Designing a minibinder against Paenibacillus Immunity protein 26

The target, Immunity protein 26: MTEEFTELRVLKRTRKNPQDGDIFVMEPKENLFYFGKVINDSVESKNPFFKGWYLVYLYNTPSDTKQIPDNLDPNNLLIPPMVINKQGWLKGYFETIGSEIVTDEEKSIDFGFWDMTREKFYSLSGEVLKKKPEIFTTYGLISYGGIGRGIHRLLSGQPHNL

The starting binder: PSEEELLKFIKEMFPSALNSLASEYPDSWRNPTDEELVRFMEENVVLFPVSPDDEEEQEKVAKMLAKLFRKEIKKYLRRR

All structures and outcomes were computed rather than measured, with each effect judged by comparing predicted interfaces.

1. The changes p.Glu24Thr/p.Val46Ser left predicted affinity about the same. In helix 1, threonine gave up the glutamate's hydrogen bonds to target Ser143 and salt bridge to target Arg149. In helix 2, position 46 moved from target Trp53 to Gln87. New hydrogen bonds to target Asn85 and Gln87 may have compensated. The starting design remained the current lead.

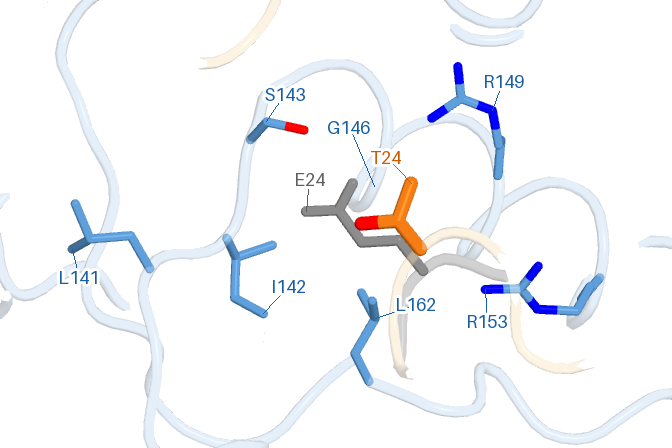
The change p.Glu24Thr (old side chain gray, new orange) beside target Ser143, Gly146 and Arg149 (blue). Here and below, any dashes link polar atoms that lie close in one sampled model; the text follows the consensus of the predictions, so the two can differ.

2. The calculation favored p.Ser23Ala/p.Glu42Lys/p.Ser51Asp, which became the current lead. Like the serine, Ala23 rested against target Thr138 and Leu162, a partly nonpolar spot that may suit a methyl group better. Lys42 gained a backbone hydrogen bond to target Gln87, while loop position 51 still had no lasting contact. No single change could be credited.

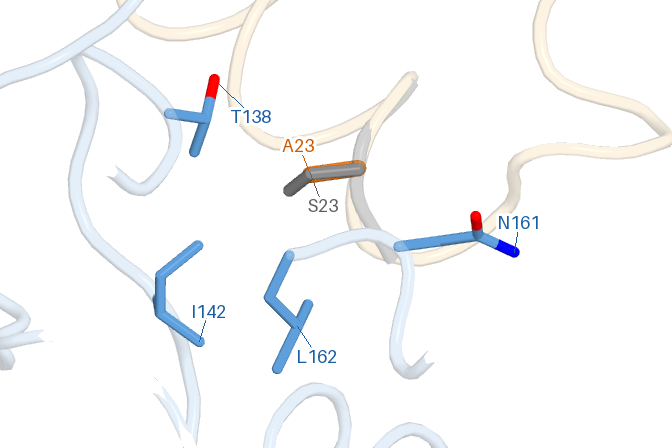
The change p.Ser23Ala with target Thr138 and Leu162.

3. In helix 2, p.Arg39Lys/p.Lys42Pro/p.Glu43Arg was predicted to be neutral and was not kept. Position 39 lost its salt bridge to target Glu7, and Arg43 took it over, at the price of facing target Arg149 with a like charge. Pro42 lost the backbone bond to target Gln87.

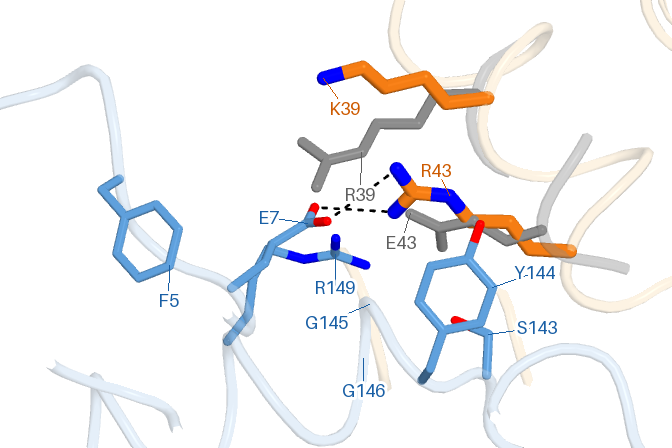
The changes p.Arg39Lys/p.Glu43Arg near target Glu7, Tyr144 and Arg149.

4. Predicted affinity was far lower with p.Ser20Lys/p.Tyr25Glu. Lys20 kept the serine's bond to the backbone of target Leu141 but pressed against target Ile142 and Ser143, and binder Asn19 lost its bond to target Thr138, suggesting crowding. In the binder's loop, Glu25 replaced the tyrosine's packing and hydrogen bond with a salt bridge to the same partner, target Arg149.

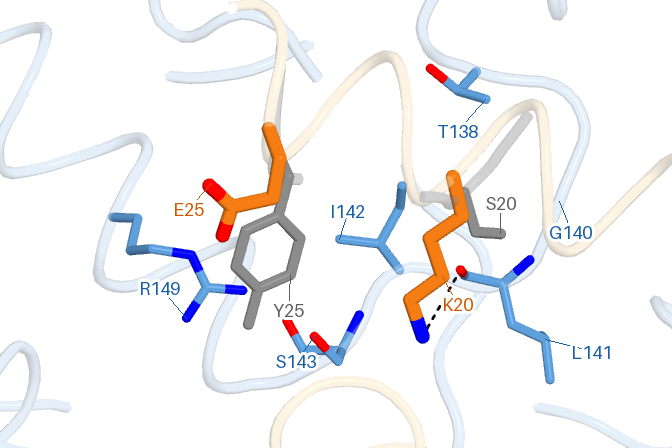
The changes p.Ser20Lys/p.Tyr25Glu with target Leu141, Ile142, Ser143 and Arg149.

5. The pair p.Ala23Val/p.Pro26Gly was expected to hurt. Val23 reached the same target residues as alanine, whereas Gly26 lost the proline's contacts with target Arg153 and Asn161. Binder Tyr25 also stopped leaning on target Arg149. Glycine may have loosened the loop, though valine's bulk could have contributed.

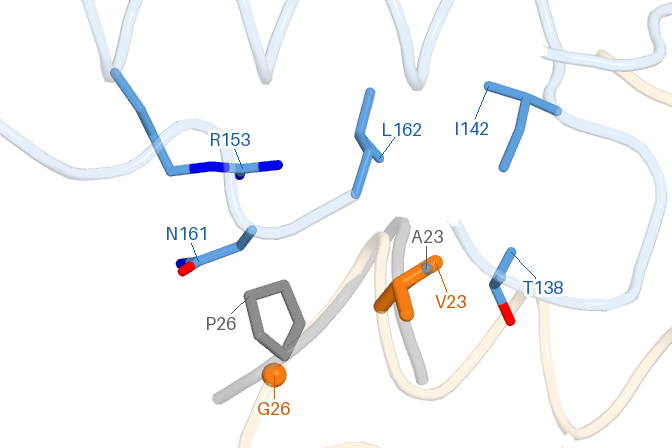
The changes p.Ala23Val/p.Pro26Gly beside target Thr138, Arg153, Asn161 and Leu162.

6. With p.Asn19His/p.Glu24Gln, the design was less likely to bind, by the model. His19 preserved much of the asparagine's network around target Asp115, Thr138 and Tyr139, but lost the hydrogen bond to the backbone of target Met116. Gln24 still bonded to target Ser143 but, being uncharged, forfeited the salt bridge to target Arg149. Either change could have been responsible.

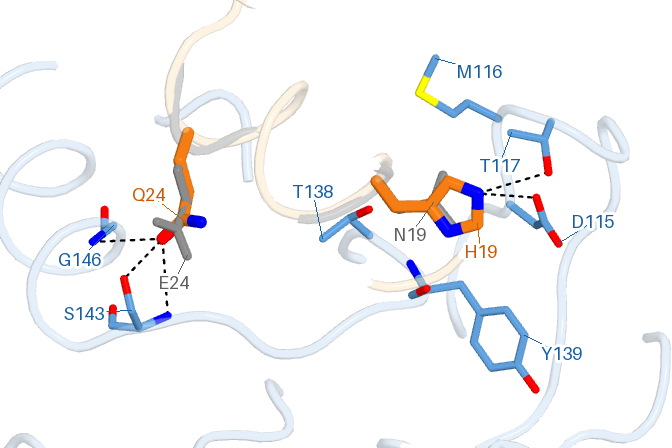
The changes p.Asn19His/p.Glu24Gln with target Asp115, Met116, Tyr139 and Ser143.

7. The calculation was indifferent to p.Pro15Asn/p.Ala23Gly, so the current lead stood. Asn15 hydrogen-bonded to target Thr117, which the proline had only grazed, while Gly23 largely lost touch with target Thr138 and Leu162. Gain and loss along helix 1 may have cancelled.

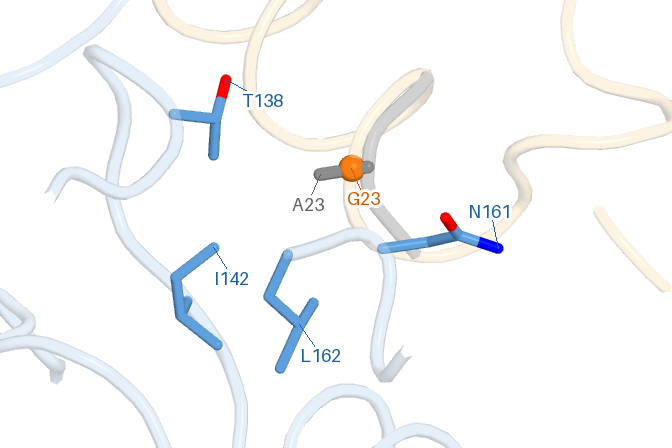
The change p.Ala23Gly near target Thr138 and Leu162.

8. The combination p.Leu18Asn/p.Asn19Phe/p.Glu43Asn was strongly disfavored by the calculation. The model could not place this binder reliably, so its new contacts were unknown. Plausibly, it was too much to remove Leu18's nonpolar contact with target Met116 together with the polar side chains of Asn19 and Glu43.

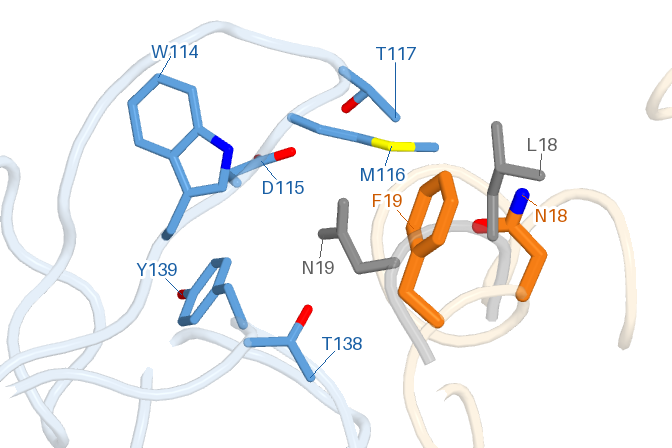
The changes p.Leu18Asn/p.Asn19Phe, laid onto the earlier design's pose, with target Asp115, Met116 and Tyr139.

9. The changes p.Glu43Leu/p.Tyr76Arg were expected to reduce affinity. Leu43 still lay against target Tyr144 but could neither hydrogen-bond to target Ser143 nor pair with target Arg149, which also lost its contacts with binder Tyr25. In helix 3, Arg76 only brushed target Thr117, where the tyrosine had rested.

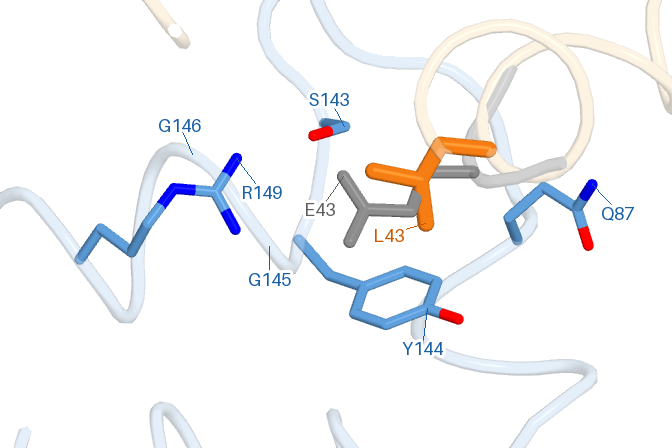
The change p.Glu43Leu beside target Ser143, Tyr144 and Arg149.

10. Predicted affinity was far higher with p.Pro49Leu/p.Pro52Leu, which became the current lead. Local contacts did not explain this: position 49 still had no steady partner, and loop position 52 still touched target Leu90. Elsewhere, binder Met13 reached target Pro48, and Ser16 gained hydrogen bonds to target Asn47 and the backbone of target Tyr139. Removing a proline from helix 2 may have let the binder settle differently.

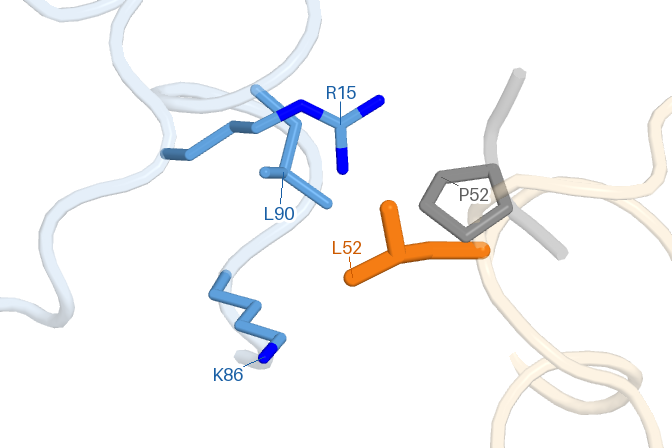
The change p.Pro52Leu with target Arg15, Lys86 and Leu90.

11. The calculation disfavored p.Ser16Trp/p.Asn19Lys. Trp16 spread over target Asn47, Pro48, Phe49 and Tyr139 without the serine's hydrogen bonds. Lys19 formed a salt bridge with target Asp115, but abandoned the asparagine's bonds to the target backbone and brought positive charge near target Arg118.

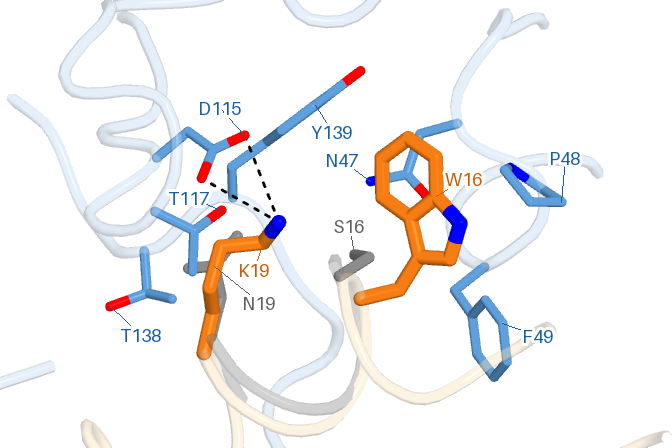
The changes p.Ser16Trp/p.Asn19Lys near target Asn47, Phe49, Asp115 and Tyr139.

12. With p.Asn19Leu/p.Glu24Asn/p.Glu43Ser, predicted affinity was essentially unchanged, and nothing was carried forward. Leu19, close to asparagine in size, traded hydrogen bonds for packing across target Asp115, Met116, Thr117 and Tyr139. Asn24 lost the salt bridge to target Arg149 but bonded to target Leu141 and Ser143, while Ser43 retained only the backbone bond to target Asn85. Fit may therefore matter as much as polarity at position 19.

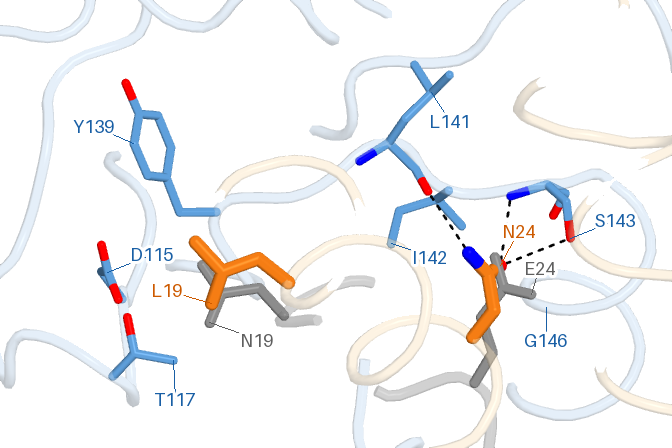
The changes p.Asn19Leu/p.Glu24Asn with target Asp115, Tyr139, Leu141 and Ser143.

13. The pair p.Leu52Pro/p.Leu65Met was expected to enhance affinity and became the current lead. The restored Pro52 touched target Lys86 as well as Leu90. Position 65 still had no steady contact, but in the same helix Glu55 gained a salt bridge to target Lys91, and Gln58 a hydrogen bond to target Gln87. That Leu52 was dispensable pointed to Leu49 as the useful change in round 10, although it was never tested alone.

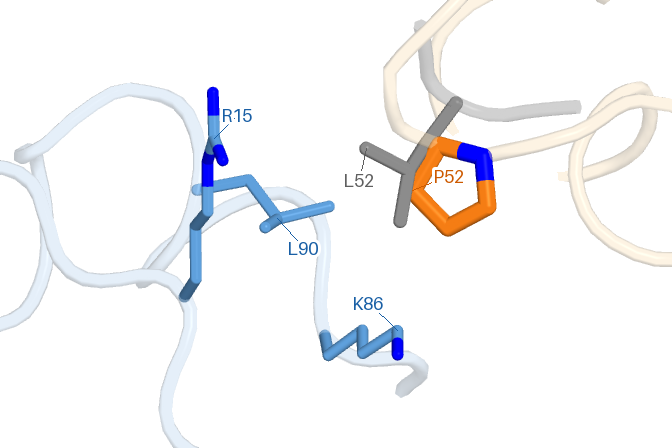
The change p.Leu52Pro beside target Arg15, Lys86 and Leu90.

14. By the model, p.Ser16Ala/p.Leu18Ile/p.Leu47Met made binding less likely. Ala16 stayed against target Phe49 but had no hydroxyl to bond with target Asn47 and Tyr139. Ile18 kept the contact with target Met116, and Met47 kept those with target Trp53 and Gln87 while adding Asn85. The missing hydroxyl seemed the likeliest cause.

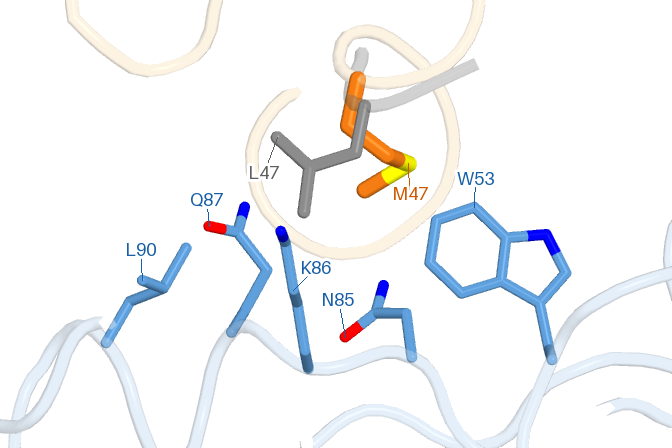
The change p.Leu47Met with target Trp53, Asn85 and Gln87.

15. The changes p.Glu12Val/p.Ser20Asp were expected to hurt greatly. Position 12 hardly met the target in either form. Asp20 kept the bond to the backbone of target Leu141 but pushed against that residue, and binder Ser16 lost its hydrogen bonds. As in round 4, a larger, charged residue here seemed to unsettle its helix 1 neighbors.

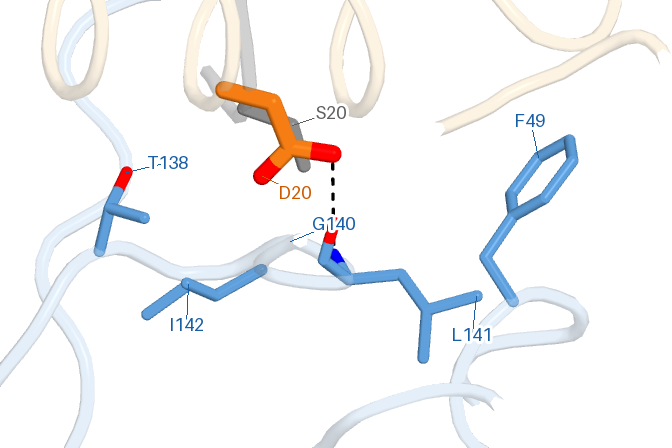
The change p.Ser20Asp near target Phe49, Gly140 and Leu141.

The best design came from round 13 and carried p.Ser23Ala/p.Glu42Lys/p.Pro49Leu/p.Ser51Asp/p.Leu65Met. Its interface was modelled with confidence, and its predicted affinity was far higher than the starting binder's.

Its sequence: PSEEELLKFIKEMFPSALNSLAAEYPDSWRNPTDEELVRFMKENVVLFLVDPDDEEEQEKVAKMMAKLFRKEIKKYLRRR

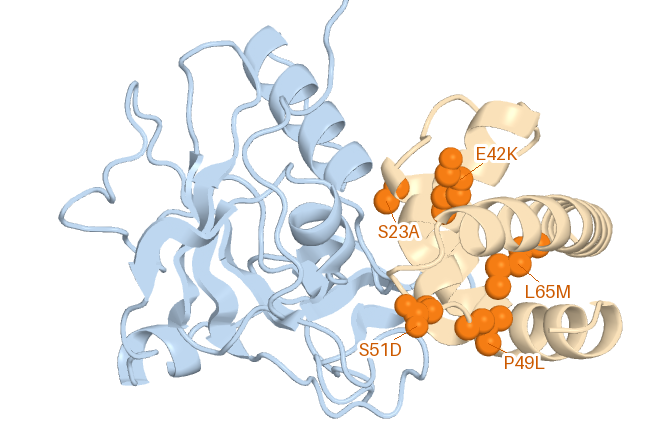
The whole final complex, with the target pale blue, the binder pale orange and side chains that differ from the start as orange spheres.

The predictions favored a binder with small side chains where helix 1 met the target: Ser16 bonding to target Asn47 and Tyr139, Ser20 to the backbone of target Leu141, and Ala23 lying against target Thr138 and Leu162. Position 19 appeared to need a medium-sized, uncharged residue, asparagine or possibly leucine, with nonpolar Leu18 beside it on target Met116. Glu24 and Glu43 bonded to target Ser143, but their charges were dispensable in some combinations. Helix 2 covered target Phe49 and Trp53 with nonpolar side chains and seemed to benefit from leucine rather than proline at position 49.

The calculation disfavored designs with larger, charged residues at binder position 20, rings or lysine at 19, or replacements for Ser16, Tyr25, Pro26 or Tyr76. Each of those changes came with others, so the individual preferences remained inferences.